The target was the addiction module toxin RelE from Pseudomonadota: MSPEAAGYAVSVTIRWSEYALRERVILWNQLSNTSPSAALNLNVSVERALRHLRCFPAMGRPHRAGNTRVLVPHKRYKLIYRLKENAVTILSLHNVSRPWPPRDYPFHD

The starting antibody Fv had a heavy chain (HC) and a light chain (LC), each numbered sequentially: VH: QVQLVQSGAEVKKPGASVKVSCKAFGYSFLYDYIHWVRQAPGQGLEWVGWIIIIIGITNYAQKFQGRVTMTRDTSISTAYMELSRLRSDDTAVYYCARRRLFSIDMDIWGQGTMVTVSS VL: DIQMTQSPSSVSASVGDRVTIACRASESISYFFNWYQQRPGKAPQLLIYAASSLQSGVPSRFSGSGSGTDFTLTINSLQPEDFATYYCQQLRIFSHTFGGGTKLEIK

A model of the two together, with the target as the first chain:
């Protein structure tokens, strides 16, 4: 019997697209070298957001078009994600000061 | 079982190069930093550098800049460290060690590779 | 580069003793700090990460404390297998320097 059938929050699988994972790693490396406390704080914020998404995968606001949603776990970064069936795919960890979409953004709506 | 296994001991002449390998078993190698740390006989630990496996970015200690190259082959879960223009004071045991992405713990170490530089 | 100064360079102690090893960073590193144990002829092993977090499988007689510039490793009931050299390491900036090591000898 699923949590949905009992009226509770759904637990889903979260995956990072290769693109979003590379963004996260590059950002982690940059922050770790200049402000390690900022790197850890961002990681805490991201991990907290992922914990929430596992329970409430539709909590993000609709983003532009398609089946994408946005969650803002941090003043400077958004999580852009797609919800399909019982899987969440993180499409981007996006710097809010940069134009959307990035030139090399590989996903189409 | 999770482990890092390094290539065997090397004996080199001054001026030569050496390439040490570090192969990961029992887990996904892609999500690592691989650090290289050396220890000259009777001496302490000296950090050489790291490579971020998924993106290939490297960071070398200033002392080794220009002489060390760190690479990887993700298809065989192997990282490499190449040190060129070897000198006698490069004689050391060279260790690889993993640090998971988004952490600071270097929790798994290879067994070490003895590199001896002698005339 | 951040210099890591370990003290003492060696210490002799008996089984059952409480031993304290210190490490000082030349500038604040917060808790970006690890302790390692290296037994003769073996690779180093992680004991403590993030200044105070005990690595899985490490006996509870080991503990770490400190933040900023001053860090301490304590062994609360020294055992024969604790004969080793101990290294601290900072991970705050680009070069991840080690302390010079502390050799613990059993009397």
């Amino acid at each position: 019997m699923s949590p949905e059938a009992a009226g509770y929050a759904v637990s889903v699988t979260i995956r990072w697209s290769e693109y979003a994972l590379r963004e996260r790693v590059i950002l982690w490396n940059q922050l770790s070298n200049t402000s390690p406390s900022a790197a850890l704080n961002l990681n805490v914020s991201v991990e907290r957001a992922l914990r929430h998404l596992r329970c409430f995968p539709a909590m993000g606001r609709p983003h532009r078009a398609g089946n994408t949603r946005v969650l803002v776990p941090h003043k400077r970064y958004k999580l852009i994600y797609r919800l399909k069936e019982n899987a969440v795919t993180i499409l981007s960890l996006h710097n809010v000061s940069r134009p959307w979409p990035p030139r090399d953004y590989p996903f189409h709506d | 079982q999770v482990q890092l296994v390094q290539s065997g001991a090397e004996v080199k002449k001054p001026g030569a190069s050496v390439k040490v390998s570090c192969k990961a078993f029992g887990y996904s190698f892609l999500y690592d930093y691989i650090h290289w740390v050396r220890q000259a006989p009777g001496q302490g630990l000296e950090w050489v550098g790291w490579i971020i496996i998924i993106i290939g970015i490297t960071n070398y200690a200033q002392k080794f800049q220009g002489r060390v190259t760190m690479t990887r082959d993700t298809s065989i879960s192997t990282a490499y460290m190449e040190l060129s223009r070897l000198r006698s004071d490069d004689t050391a045991v060279y260790y690889c060690a993993r640090r998971r992405l988004f952490s600071i713990d270097m929790d798994i170490w290879g067994q070490g590779t003895m590199v001896t530089v002698s005339s | 580069d951040i210099q890591m100064t370990q003290s003492p360079s060696s210490v002799s102690a008996s089984v059952g003793d409480r031993v304290t090893i210190a490490c000082r960073a030349s500038e604040s590193i917060s808790y970006f700090f690890n302790w390692y144990q290296q037994r003769p002829g073996k690779a180093p092993q992680l004991l403590i990460y993030a200044a105070s977090s005990l690595q899985s499988g490490v006996p509870s007689r080991f503990s770490g404390s400190g933040s900023g510039t001053d860090f301490t490793l304590t062994i609360n009931s020294l055992q024969p297998e604790d004969f080793a050299t101990y290294y601290c390491q900072q991970l705050r900036i680009f070069s991840h320097t080690f302390g010079g090591g502390t050799k613990l000898e059993i009397k």

All structures and binding effects described here were computed, not measured experimentally.

## Mutant 1: HC p.Tyr33Ala

According to the prediction, HC p.Tyr33Ala bound worse than the starting design, which was retained. This CDR-H1 tyrosine had only grazed target Trp28 and Asn29, yet with alanine the antibody could not be placed reliably. Such light contacts did not explain the loss.

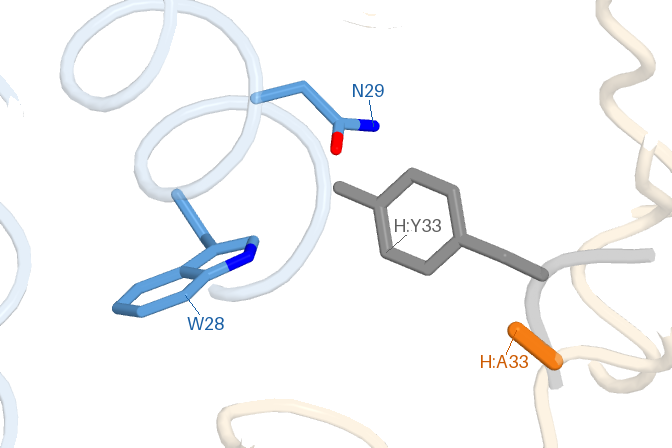
HC p.Tyr33Ala beside target Trp28 and Asn29, with the old side chain gray, the new one orange and target residues blue. In every panel, a dashed line is a polar contact in that particular model; the text counts only contacts that most of the models share.

## Mutant 2: HC p.Phe102Leu

For HC p.Phe102Leu, the predicted result was much poorer binding. The CDR-H3 phenylalanine had rested against target Leu21, Arg24, Val25 and Trp28, whereas leucine gave no dependable binding geometry. Hydrophobicity alone seemed insufficient on this helical surface.

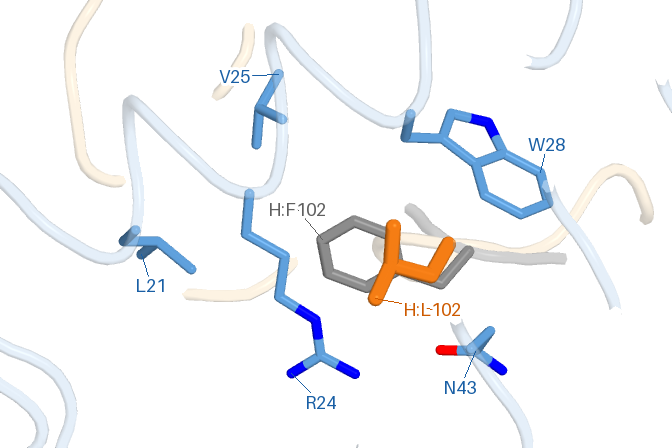
HC p.Phe102Leu with target Leu21, Arg24, Val25, Trp28 and Asn43.

## Mutant 3: HC p.Ile55Phe

Predicted binding with HC p.Ile55Phe improved greatly, and the mutation was carried forward. In CDR-H2, isoleucine had contacted target Arg22 and Val25; phenylalanine also reached Leu21, probably covering more nonpolar surface.

Elsewhere, the HC Phe102 backbone gained a hydrogen bond to target Asn43, and LC Phe32 met target Trp28. HC Trp50 and HC Ile52 lost contact with target Asn29 and Val25, respectively.

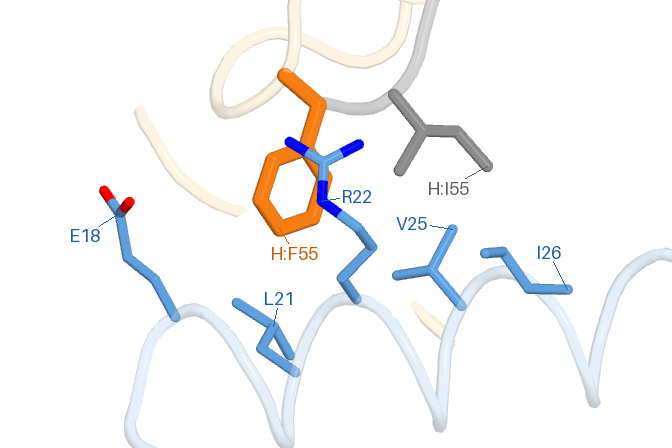
HC p.Ile55Phe with target Glu18, Leu21, Arg22 and Val25.

## Mutant 4: LC p.Ile93Ala

The LC p.Ile93Ala mutant was predicted to bind better than the best design so far, and replaced it. Both side chains at this CDR-L3 position merely brushed target Asn33, leaving the gain unexplained by contacts.

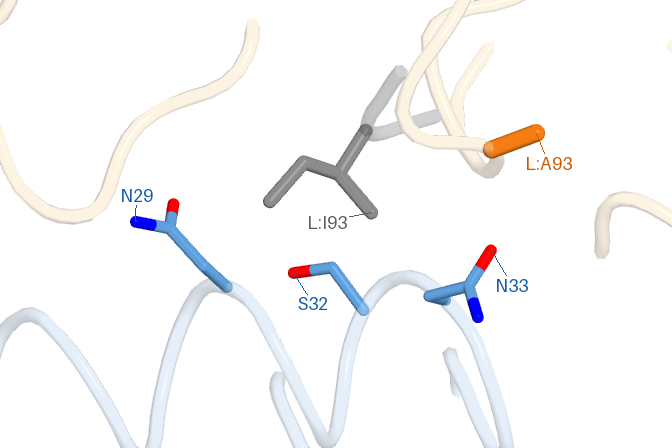
LC p.Ile93Ala with target Asn29, Ser32 and Asn33.

## Mutant 5: LC p.Arg92Phe

The computed outcome for LC p.Arg92Phe was much poorer binding, so arginine stayed. This CDR-L3 residue had lain against target Asn33 and Pro36 and hydrogen-bonded to the Asn33 backbone. Phenylalanine yielded no reliable complex, perhaps because a rigid, nonpolar ring fitted badly beside polar backbone groups.

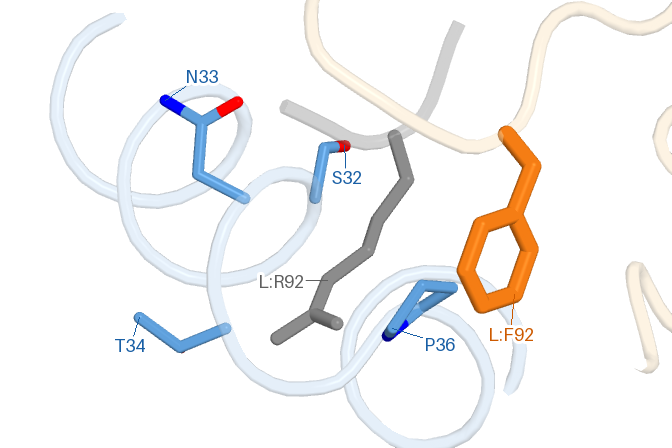
LC p.Arg92Phe with target Ser32, Asn33, Thr34 and Pro36.

## Mutant 6: LC p.Phe32Asp

Modelled binding with LC p.Phe32Asp worsened, and the mutation was dropped. The CDR-L1 ring had covered target Trp28, Ser32, Pro36 and Leu40. Aspartate made no consistent contact, and the antibody sat differently. A short, charged side chain probably suited this largely hydrophobic patch poorly.

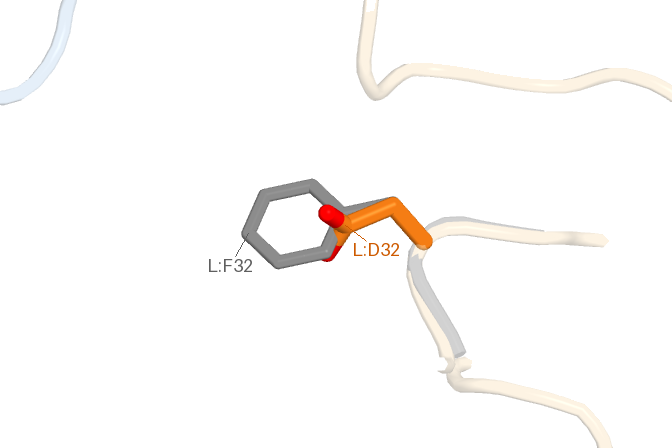
LC p.Phe32Asp, with the old binder superposed on the new pose and no target residue near enough to draw.

## Mutant 7: LC p.Tyr31Leu

According to the prediction, LC p.Tyr31Leu bound better than the best design so far, and it was kept. Tyrosine and leucine in CDR-L1 both contacted target Leu40. An aliphatic partner may have fitted that residue better, although the unchanged contact did not establish why.

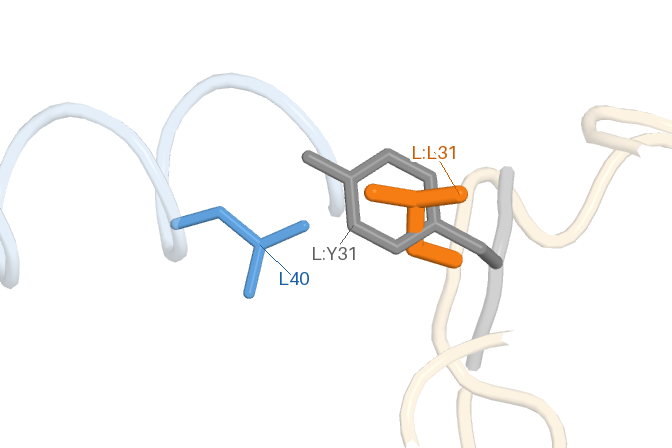
LC p.Tyr31Leu with target Leu40.

## Mutant 8: HC p.Phe102Ile

For HC p.Phe102Ile, the prediction was far poorer binding. Phenylalanine had spanned target Leu21, Arg24, Val25 and Trp28 while its backbone bonded to Asn43. Isoleucine left the placement uncertain and was not kept. Like leucine, it apparently could not replace a broad, flat ring.

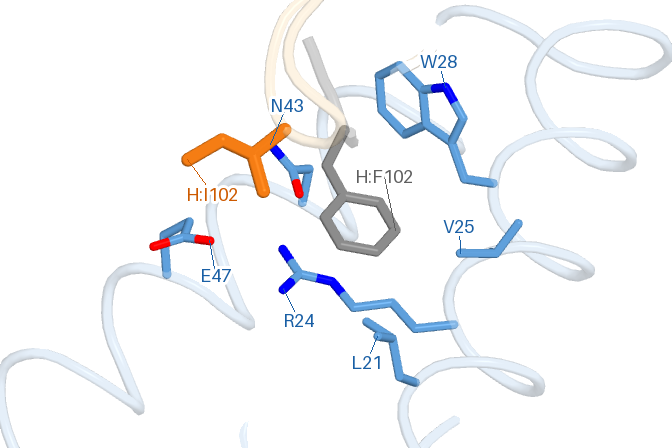
HC p.Phe102Ile superposed on the earlier design's pose, with target Leu21, Arg24, Val25, Trp28 and Asn43.

## Mutant 9: HC p.Tyr33Leu

Computed binding with HC p.Tyr33Leu worsened sharply, and tyrosine was retained. In the best design so far, it hydrogen-bonded to target Asn29, whereas leucine held no stable contact. This suggested that the reach and polar tip of tyrosine mattered.

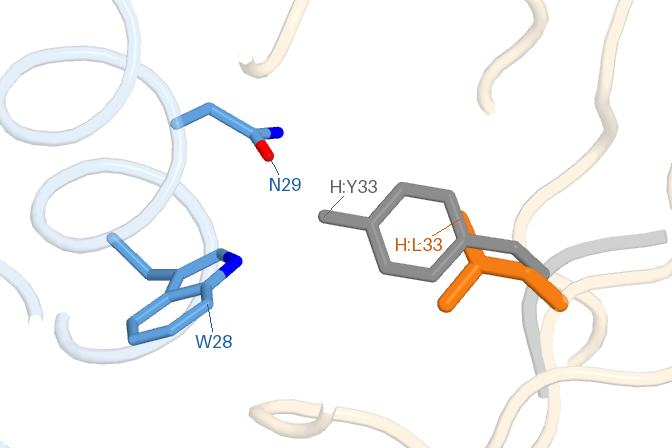
HC p.Tyr33Leu with target Trp28 and Asn29.

## Mutant 10: LC p.Arg92Ser

The LC p.Arg92Ser mutant was predicted to bind better and became the best design so far. Arginine had touched target Pro36 and hydrogen-bonded to the Asn33 backbone. Serine instead bonded to the target Ser32 backbone, while its own backbone bonded to that of Asn33.

LC Phe32 also reached target Ala39, and the LC Phe94 backbone gained a hydrogen bond to target Asn33. A small polar residue plausibly let CDR-L3 settle closer.

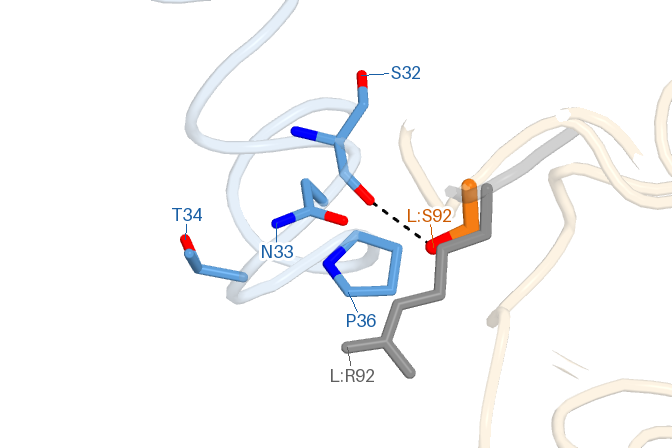
LC p.Arg92Ser with target Ser32, Asn33, Thr34 and Pro36.

## Mutant 11: LC p.Phe94Asn

For LC p.Phe94Asn, predicted binding was essentially unaffected, and the mutation was not adopted. Either CDR-L3 residue lay against target Asn33 and hydrogen-bonded to it through the binder's backbone, so the ring appeared dispensable.

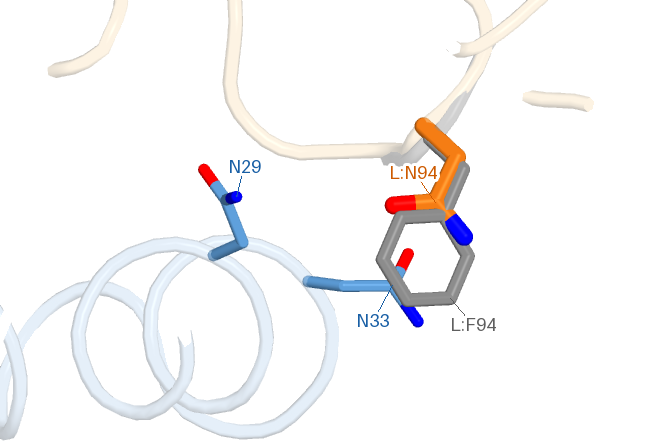
LC p.Phe94Asn with target Asn29 and Asn33.

## Mutant 12: LC p.Phe32Tyr

Predicted binding with LC p.Phe32Tyr worsened, so phenylalanine stayed. Tyrosine preserved contacts with target Trp28, Ser32, Pro36 and Leu40 and added a hydrogen bond to Ser32, but lost Ala39. HC Ile54 meanwhile gained contact with target Leu21. Accommodating the hydroxyl may have cost more than its bond returned.

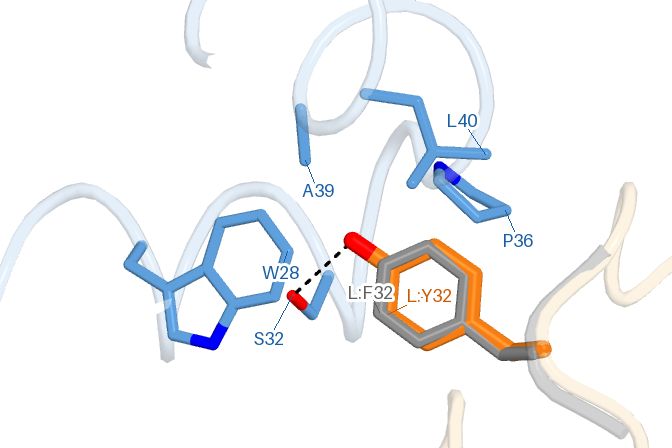
LC p.Phe32Tyr with target Trp28, Ser32, Pro36, Ala39 and Leu40.

## Mutant 13: HC p.Phe102Tyr

According to the prediction, HC p.Phe102Tyr bound far worse than the best design so far, and it was discarded. Tyrosine contacted target Arg24, Trp28 and Asn43, but lost Leu21, Val25 and the backbone hydrogen bond to Asn43. The hydroxyl probably displaced the ring from its nonpolar seat.

HC Tyr33 gained packing and a hydrogen bond with target Trp28, and HC Ile54 met target Leu21. However, hydrogen bonds from LC Ser30 to target Ser37 and from LC Ser92 to target Ser32 disappeared, as did the contact between LC Phe32 and target Ala39.

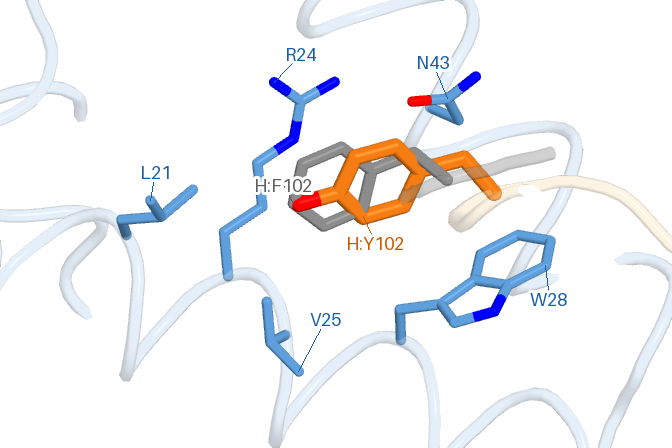
HC p.Phe102Tyr with target Leu21, Arg24, Val25, Trp28 and Asn43.

## Mutant 14: HC p.Phe102Gln

The modelled result for HC p.Phe102Gln was much poorer binding, and it was not kept. No trustworthy arrangement emerged, presumably because a flexible amide could not reproduce the ring's packing against target Leu21, Arg24, Val25 and Trp28.

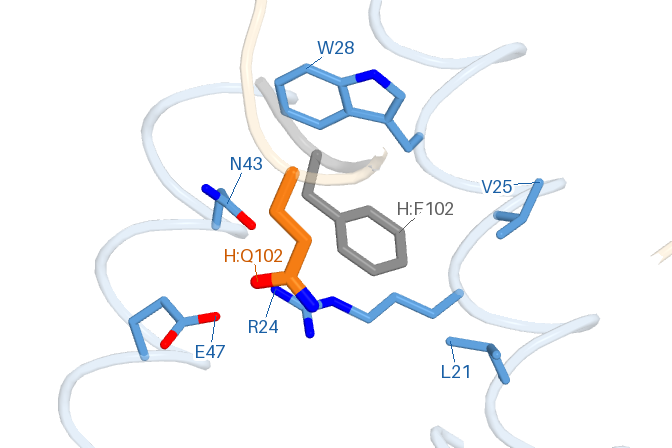
HC p.Phe102Gln superposed on the earlier design's pose, with target Leu21, Arg24, Val25, Trp28 and Asn43.

## Mutant 15: HC p.Tyr33Arg

Expected binding with HC p.Tyr33Arg worsened greatly, so tyrosine remained. It had both packed against and hydrogen-bonded to target Asn29; with arginine, the binding mode was uncertain. Hydrogen-bonding capacity on a charged, flexible side chain was apparently no substitute.

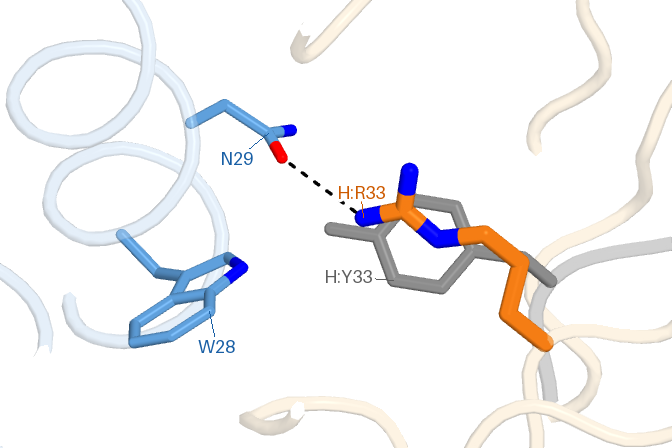
HC p.Tyr33Arg with target Trp28 and Asn29.

## Mutant 16: LC p.Phe32Gln

The LC p.Phe32Gln mutant was predicted to bind far worse than the best design so far and was set aside. Glutamine kept contact with target Pro36 but lost Trp28, Ser32, Ala39 and Leu40, again suggesting that this patch preferred a nonpolar ring.

Although HC Tyr33 gained a hydrogen bond to target Trp28, LC Ser30 lost its bond to target Ser37. HC Trp50 also parted from target Asn29, and LC Leu31 from target Leu40.

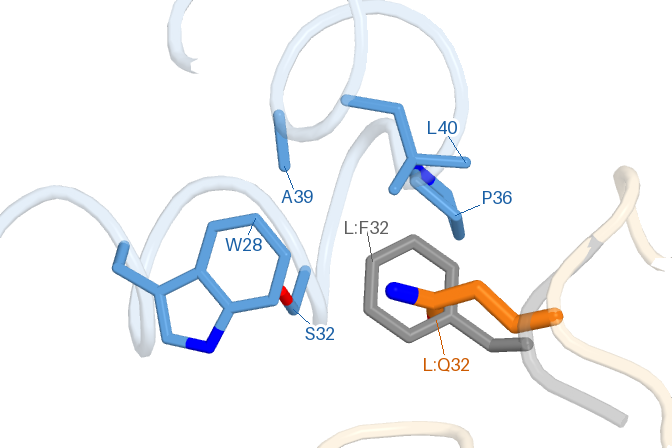
LC p.Phe32Gln with target Trp28, Ser32, Pro36, Ala39 and Leu40.

## Mutant 17: HC p.Phe102His

For HC p.Phe102His, the prediction was much poorer binding, and phenylalanine was retained. The mutant could not be positioned with confidence. Although aromatic, histidine was probably too small or polar for the surface phenylalanine had covered at target Leu21, Arg24, Val25 and Trp28.

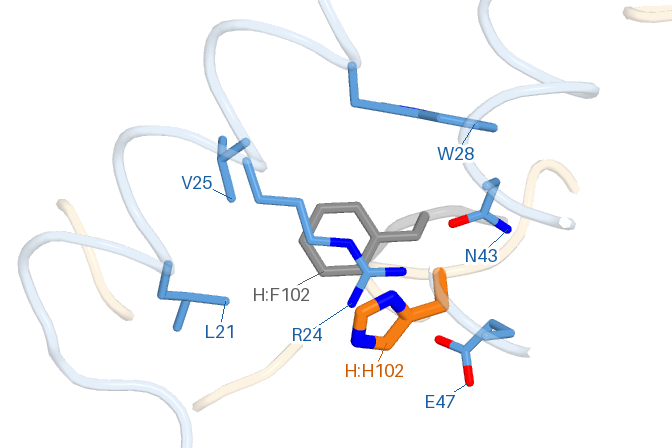
HC p.Phe102His superposed on the earlier design's pose, with target Leu21, Arg24, Val25, Trp28 and Asn43.

## Design and target preferences

The best design overall combined HC p.Ile55Phe with LC p.Tyr31Leu, p.Arg92Ser and p.Ile93Ala. It was predicted to bind far better than the starting design, through a confidently modelled interface.

Its sequence was: VH: QVQLVQSGAEVKKPGASVKVSCKAFGYSFLYDYIHWVRQAPGQGLEWVGWIIIIFGITNYAQKFQGRVTMTRDTSISTAYMELSRLRSDDTAVYYCARRRLFSIDMDIWGQGTMVTVSS VL: DIQMTQSPSSVSASVGDRVTIACRASESISLFFNWYQQRPGKAPQLLIYAASSLQSGVPSRFSGSGSGTDFTLTINSLQPEDFATYYCQQLSAFSHTFGGGTKLEIK

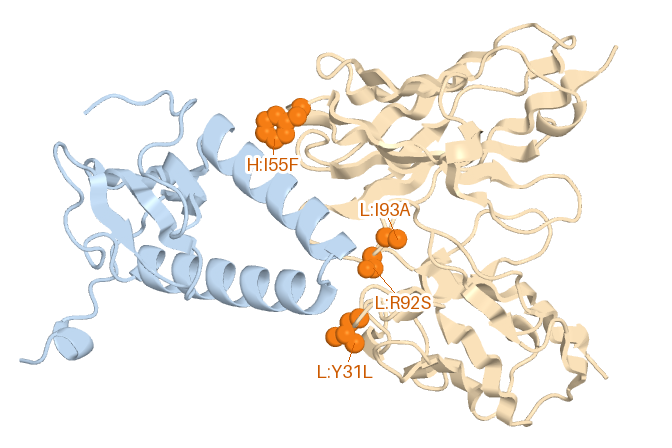
The whole final complex, with the target pale blue, the binder pale orange and side chains differing from the start as orange spheres.

On this helical site, the predictions favored phenylalanine at HC 102, over target Leu21, Arg24, Val25 and Trp28; at HC 55, over target Glu18, Leu21, Arg22 and Val25; and at LC 32, over target Trp28, Ser32, Pro36, Ala39 and Leu40. Among polar contacts, they favored HC Tyr33 at target Asn29 and a small serine at LC 92 against the backbone of target Ser32 and Asn33. Leucine was preferred to tyrosine at LC 31 and alanine to isoleucine at LC 93, while LC 94 accepted phenylalanine or asparagine.

The predictions argued against replacing HC Tyr33, placing a bulky ring at LC 92 or adding polarity at LC 32. Every tested replacement of HC Phe102, whether aliphatic, polar or aromatic, was strongly disfavored.